# Refining a minibinder against a Mur ligase C-terminal domain-containing protein

The target, a Mur ligase C-terminal domain-containing protein from Methanomicrobia (possibly a single domain of it): MSTEFCKNSLEAAFCAVLSLGIPPEEINTTISAVGGRMKLEELKGRFLIDNSNSGTKLKFIGEITEMAREIPEKMILIVGEESEYVCEGVSMEGLQKVVEQRASDFVEILIVGEGFKQKIKGKNVFFSDRLDTALEKAVNDSKDGFVIVSNVKTWR

The starting design, a 65-residue minibinder: GLPERAERILREAISELDPDDGAQAVFLFFRNVFRLLGPSREEKREIRKIAAEILRELQERRAAQ

Predicted starting complex, target first:
């Protein structure tokens, strides 16, 4: 995703917010510097921030969380790796830090990856073998208006 | 009210954008509205429904291409 696409979406958002009467100096059209592969989608009434791809990193979770904080009723995090298909794994130590630092931001954290189940600890932490199973659980554990943040390192 | 005005304004603003740019604009608009206009809990709920509907329509347009 190029800077030119951000400008197009930025211009539309800016103009729309202006039309509601907000002074131009108060309008924030800055989007996070998360990689250009992040997508915002609707999933069964939830908002899915999909940053699951081969280039995702744990450090993006903080930026996504701060970007989204004001939007949802509540948030669920899906994080980890699909180990059979990834070239570079997710750090166990890094994942534990995410759980510790973000526990208060998410009503639950779903960890993807067979190797993490016995080693990662936290309140409201659950484990899945695959991303699609974790997404299904996140939908089942949520309601309309939740944000689901998906930040799983995948093959693609 | 605010939800109805927001929907009309947002749909007009994104009408000529491709679906990916439209989705990003929805997110940016939504965040600014919530941060700056302080909608009520009920208004937030209505605006979230509108945003979800618009995102779903954008996804359908993308799939039809």
């Amino acid at each position: 995703m190029s800077t030119e696409f951000c400008k197009n979406s930025l211009e539309a958002a800016f103009c729309a917010v202006l039309s509601l009467g907000i002074p131009p100096e108060e309008i924030n059209t800055t989007i996070s510097a998360v990689g250009g592969r992040m997508k915002l989608e609707e999933l069964k009434g939830r908002f899915l921030i999909d940053n699951s791809n081969s280039g995702t990193k744990l450090k993006f979770i903080g930026e996504i969380t701060e970007m989204a904080r004001e939007i949802p009723e509540k948030m669920i995090l899906i994080v980890g790796e699909e180990s059979e298909y990834v070239c570079e794994g997710v750090s166990m130590e890094g994942l534990q830090k995410v759980v510790e630092q973000r526990a208060s931001d998410f009503v639950e954290i779903l960890i993807v990856g067979e190797g993490f189940k016995q080693k990662i600890k936290g309140k409201n932490v659950f484990f899945s073998d695959r991303l699609d199973t974790a997404l299904e659980k996140a939908v089942n554990d949520s309601k309309d208006g939740f944000v689901i943040v998906s930040n799983v390192k995948t093959w693609r | 009210g605010l939800p109805e005005r927001a929907e009309r304004i947002l749909r007009e603003a994104i009408s000529e954008l491709d679906p990916d740019d439209g989705a990003q604009a929805v997110f940016l608009f939504f965040r600014n509205v919530f941060r700056l206009l302080g909608p009520s809990r009920e208004e937030k709920r209505e605006i979230r429904k509108i945003a979800a509907e618009i995102l779903r329509e954008l996804q359908e347009r993308r799939a039809a291409q």

The site included a helical face of the target carrying Ala13, Ala16, Val17 and Leu20, and a nonpolar patch around Leu40, Phe47, Ile49 and Ile71, bordered by glutamates. The binder's first helix lay against the helical face, its second reached both regions, and its third ran past target Phe47 and Glu42.

All structures and binding outcomes here were computed, and none was checked by experiment. Each round made one or two substitutions in the best design so far.

## The helical face and the strand edge

Round 1 combined L28H and F29K in the binder's second helix, and predicted binding was greatly impaired. Binder Leu28 had nestled among target Leu10, Ala13, Thr29 and Ile31, while binder Phe29 had covered target Ala16, Val17 and Leu20. The variant could not be placed reliably on the target. Burying polar or charged groups against this largely nonpolar surface was probably costly, though the two effects could not be separated.

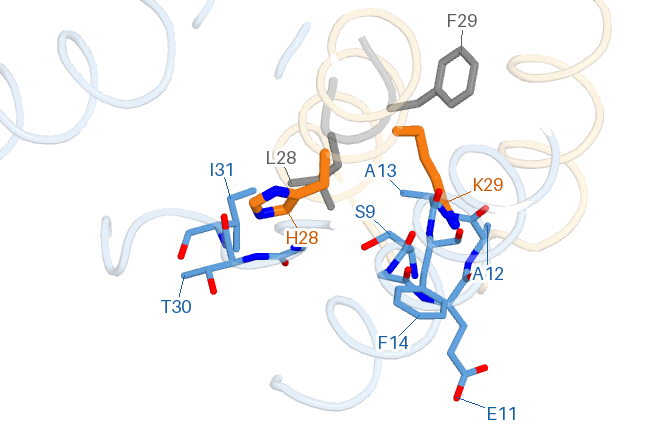
L28H and F29K laid onto the earlier pose, with old side chains in gray, new ones in orange, and target residues including Leu10, Ala13 and Ile31 in blue. Dashes in these pictures mark polar contacts in a single prediction; the text follows the consensus of the predictions, so the two can differ.

Round 2 put A6P into the first helix, and the modelled consequence was a large loss in complex formation. Binder Ala6 had made no consistent contact with the target, yet the variant had no dependable binding mode. Proline lacks the backbone hydrogen that a helix needs for hydrogen bonding, so it may have disturbed the binder's own fold.

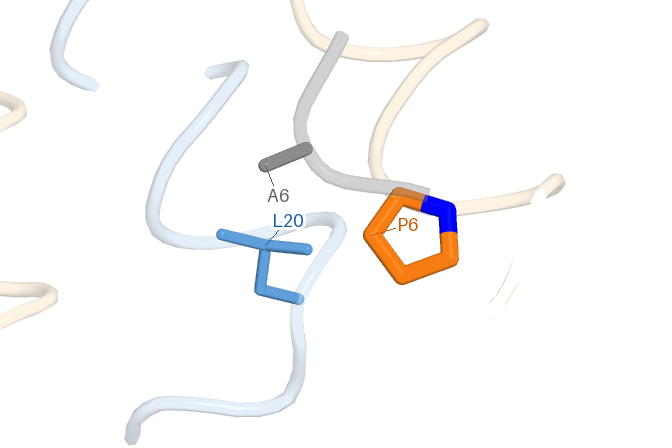
A6P, shown with target Leu20.

With L55F in round 3, the binder was expected to bind far less readily. Its Leu55, in the third helix, had rested against target Phe47, and no convincing complex emerged after the change. Both side chains are hydrophobic, which suggested a problem of shape: a rigid ring may not have fitted where leucine did.

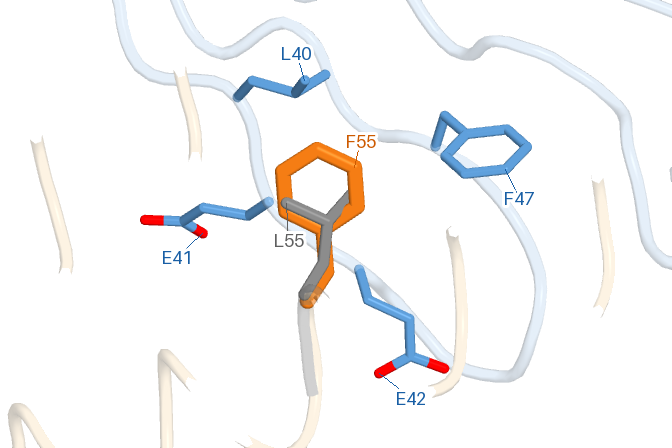
L55F laid onto the earlier pose, near target Leu40, Glu41, Glu42 and Phe47.

With N32L and A52G in round 4, predicted affinity fell steeply. In the second helix, binder Asn32 had touched target Val17 and hydrogen-bonded to the backbone of target Asn28. In the third, binder Ala52 had met target Phe47. The variant's placement was uncertain. Leucine cannot make that hydrogen bond, and glycine both removes a methyl group and loosens a helix, so either could have been responsible.

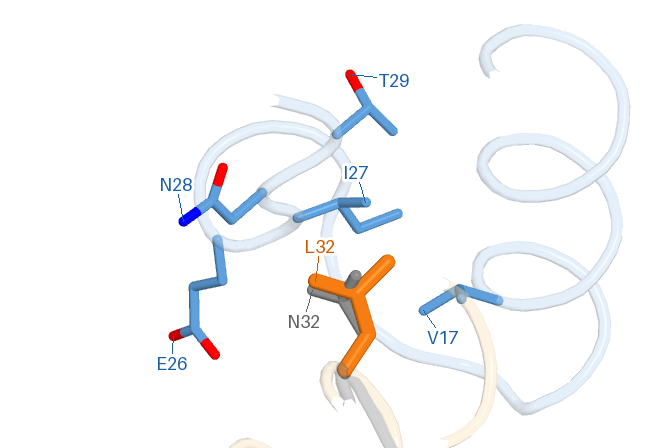
N32L laid onto the earlier pose, near target Val17 and Asn28.

## The acidic rim and the binder's loop

Under L36D in round 5, computed binding was severely impaired. Binder Leu36, late in the second helix, had lain against target Ile22 and Glu26. Aspartate still reached Ile22 but set a negative charge beside Glu26, making repulsion a likely cause. Contacts also shifted elsewhere: binder Arg31 gained a salt bridge to target Glu70, for example, while binder Phe34 lost its contact with target Ile71 and binder Arg48 its hydrogen bond to that residue's backbone.

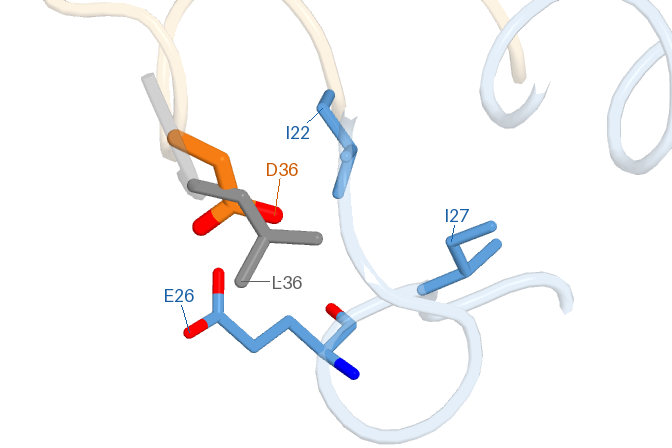
L36D beside target Ile22, Glu26 and Ile27.

Round 6 introduced D18K in the loop after the first helix, with a predicted loss in complex formation. Neither side chain held a lasting contact with the target, and the only new contact joined binder Arg5 to target Leu20. The contacts did not explain this result.

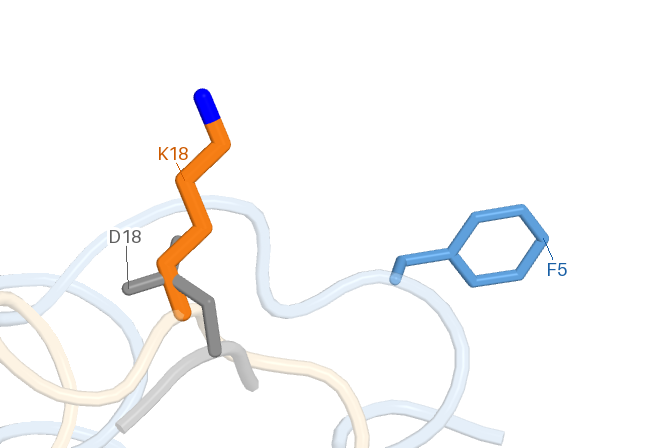
D18K, shown with target Phe5.

## The patch around target Ile71

Carrying F30P in round 7, the binder was predicted to engage the target much less readily. Its Phe30 had only grazed target Ile71, yet the variant found no trustworthy position. A proline in the middle of the second helix probably distorted the segment that presented many of the interface side chains.

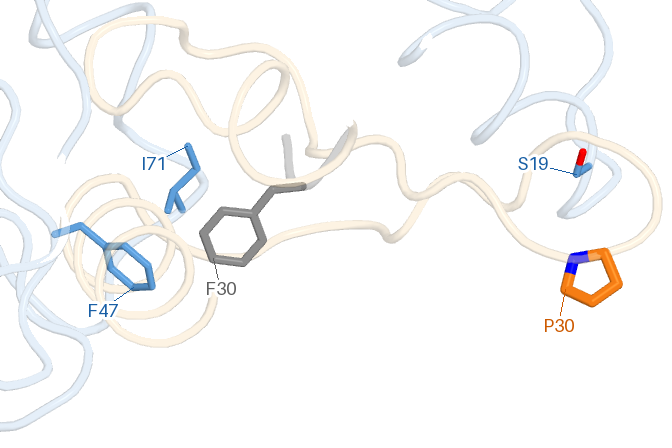
F30P laid onto the earlier pose, with target Ser19, Phe47 and Ile71.

With F27W in round 8, modelled affinity rose. Binder Phe27, in the second helix, had contacted target Leu40, Ile49 and Ile71. Tryptophan kept those partners and also reached target Phe47, Met67, Ala68 and Val147, while binder Arg5 came against target Leu20. The larger indole ring appeared to fill a hydrophobic hollow that phenylalanine had only partly occupied. This variant replaced the starting design as the best design so far, and F27W was carried forward.

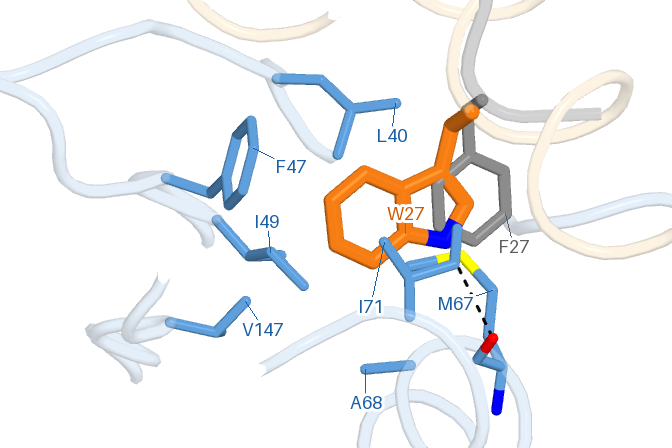
F27W among target Leu40, Phe47, Ile49, Met67, Ala68, Ile71 and Val147.

## The flanks of the interface

Round 9 paired A13S with F34L, and predicted binding was strongly impaired. Binder Ala13, in the first helix, had sat against target Ala12, and binder Phe34, in the second, against target Glu70 and Ile71. No reliable complex was obtained. Serine may have been too polar for its small nonpolar contact, or leucine too short to stand in for the ring.

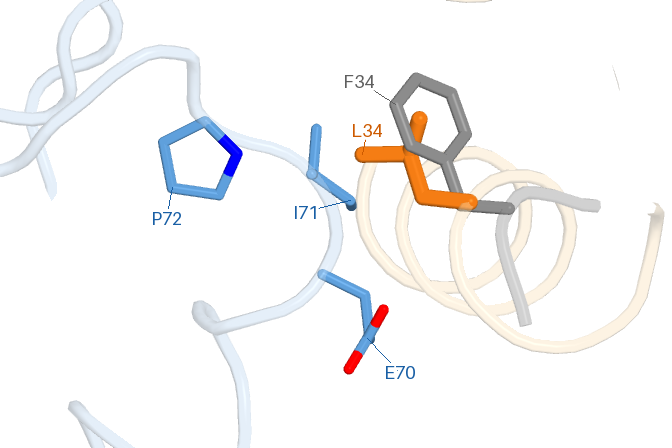
F34L laid onto the earlier pose, near target Glu70, Ile71 and Pro72.

Round 10 brought A13V and L37F, and the computed result was a large loss in complex formation. Binder Val13 kept target Ala12 and added target Ala16. At the end of the second helix, binder Phe37 met target Leu20 and Ile22 just as leucine had. Farther away, binder Ala52 parted from target Phe47. Extra bulk might have shifted the binder's seating, but these modest changes did not explain so large a drop.

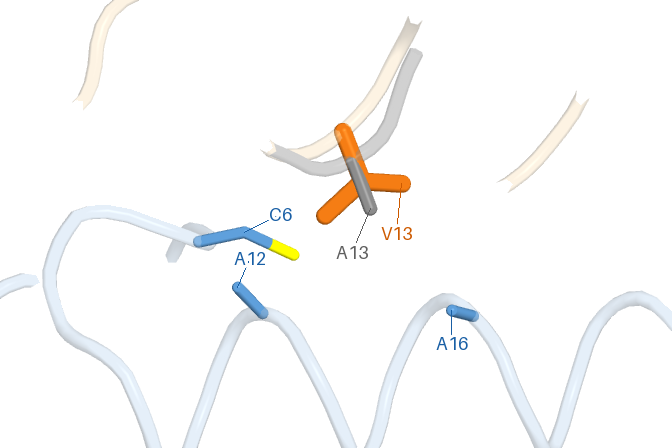
A13V beside target Cys6, Ala12 and Ala16.

After L17P and R41Y in round 11, the binder was expected to bind far less readily. Its loop residue Leu17 had touched target Asn8, and its Arg41, in the third helix, had just brushed target Glu73. The variant had no well-defined placement. Proline could have constrained the loop, and tyrosine removed a positive charge near an acidic residue, but neither was tested alone.

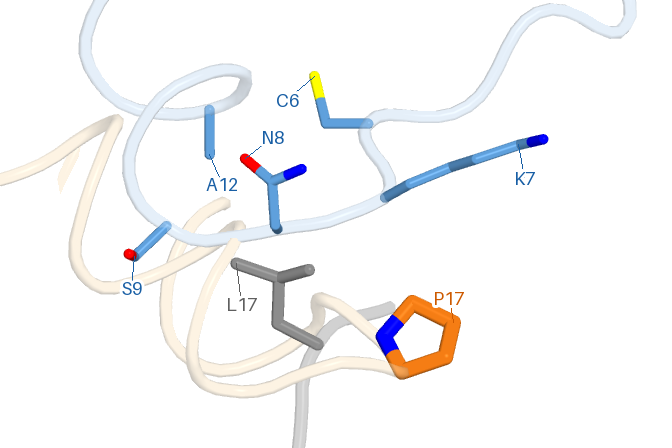
L17P laid onto the earlier pose, near target Lys7, Asn8 and Ser9.

With A6S and L36M in round 12, predicted affinity fell sharply. Binder Ala6 had made marginal contact with target Leu20, and binder Leu36 had leaned on target Ile22 and Glu26. The resulting complex was too uncertain to interpret. Serine favors helices less than alanine does, and methionine is more flexible than leucine. Methionine is also uncharged, so the repulsion proposed for L36D could not account for this loss.

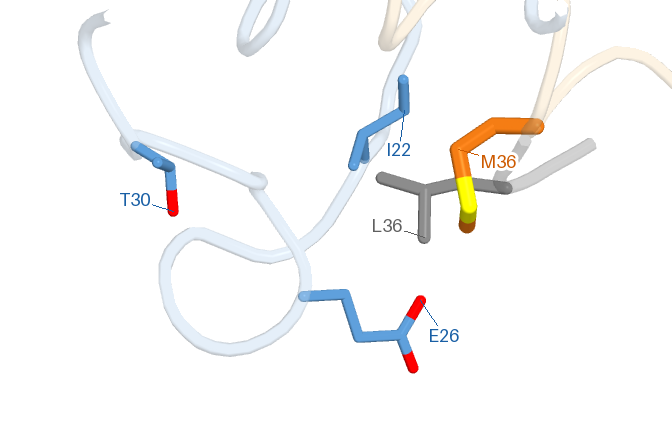
L36M, shown with target Ile22, Glu26 and Thr30.

Under I9K and A51V in round 13, modelled binding was greatly impaired. Binder Ile9, in the first helix, had spanned target Ala16, Ser19 and Leu20, and lysine no longer reached Ala16. In the third helix, binder Val51 touched target Phe47 as alanine had. Among other shifts, binder Phe34 and Lys44 met target Pro72, and binder Arg48 lost its hydrogen bond to the backbone of target Ile71. The cause may have been a charge on the nonpolar face, the poor fit of beta-branched valine in a helix, or both.

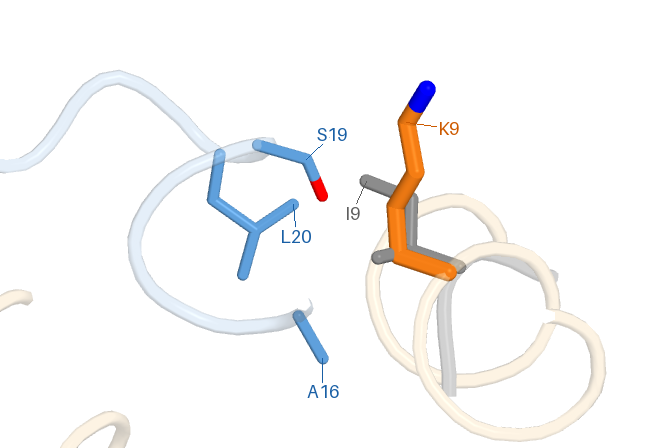
I9K beside target Ala16, Ser19 and Leu20.

## Around target Ser9 and Leu40

Round 14 placed A23W early in the second helix, with a large predicted loss in complex formation. Binder Ala23 had scarcely reached target Leu40, whereas tryptophan lay across target Met38, Lys39 and Leu40. Binder Leu55 also gained target Leu40, but binder Trp27 lost target Phe47, and the salt bridge from binder Arg56 to target Glu42 disappeared. The new ring seemed to make its contacts at the expense of more useful ones.

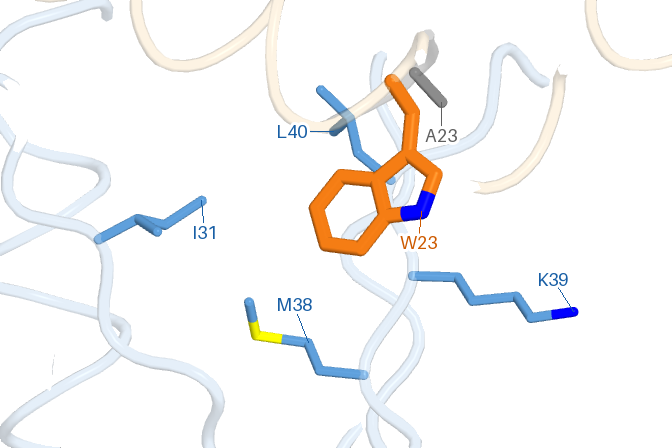
A23W beside target Met38, Lys39 and Leu40.

With A25W in round 15, the binder was predicted to bind much less readily. Its Ala25, also in the second helix, had sat against target Ser9, and the variant yielded no credible bound arrangement. There was probably too little room for an indole ring where a methyl group had already reached the target.

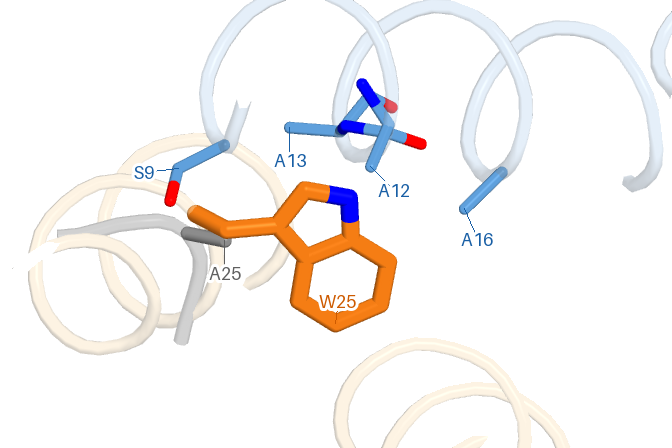
A25W, shown with target Ser9, Ala12, Ala13 and Ala16.

With Q24R and A51M in round 16, computed affinity rose. Binder Gln24, in the second helix, had hydrogen-bonded to target Ser9. The longer arginine instead bonded to the backbone of target Gly35 and Met38 and lay along target Leu40. Binder Met51 kept the contact with target Phe47 and extended to target Ile71. Elsewhere, binder Glu12 met target Thr3, and binder Arg62 no longer sat near the like charge of target Lys39. Arginine suits backbone carbonyls, and unbranched methionine may have reached where alanine and valine could not, but neither could be credited alone. Both substitutions were kept.

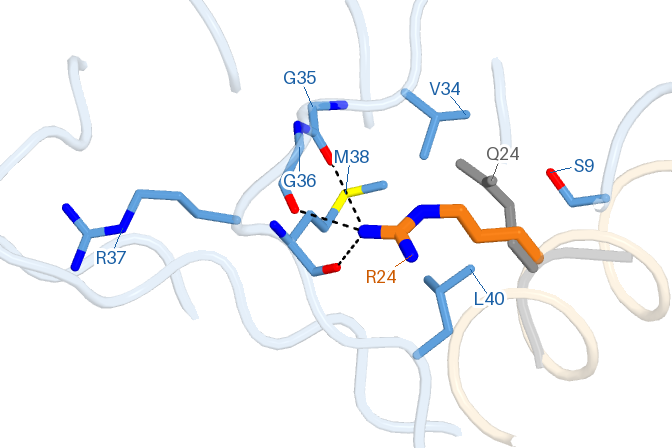
Q24R with target Ser9, Gly35, Met38 and Leu40.

## The whole interface

The best design overall carried Q24R, F27W and A51M, and it was predicted to bind far better than the start.

Its sequence: GLPERAERILREAISELDPDDGARAVWLFFRNVFRLLGPSREEKREIRKIMAEILRELQERRAAQ

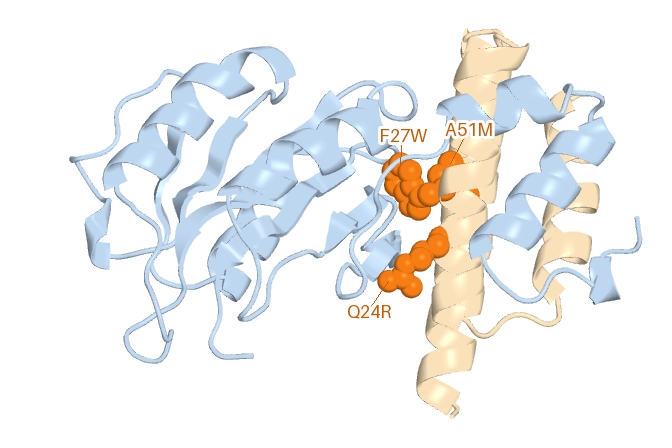
The whole final complex, with the target in pale blue, the binder in pale orange, and the side chains from Q24R, F27W and A51M as orange spheres.

The predictions favored a large aromatic side chain at binder position 27, where tryptophan sat among target Leu40, Phe47, Ile49 and Ile71. They also favored, as a pair, a long hydrogen-bond donor at position 24 and a flexible hydrophobic side chain at 51. Nonpolar binder residues Ile9, Leu28, Phe29, Leu36 and Leu37 covered the helical face and its edge, while binder Phe34 and Leu55 flanked the patch. Around them, binder Arg35, Arg41, Arg48, Arg56 and Arg62 formed salt bridges with the target's glutamates, although their individual worth was not tested.

The predictions disfavored proline within the binder's helices, a negative charge at position 36, lysine at 18, tryptophan at 23 or 25, and phenylalanine at 55. Paired substitutions also argued, less directly, against polar or charged side chains on the nonpolar helical face. Added bulk was favored only where the target appeared to have room for it and the surrounding contacts could stay largely in place.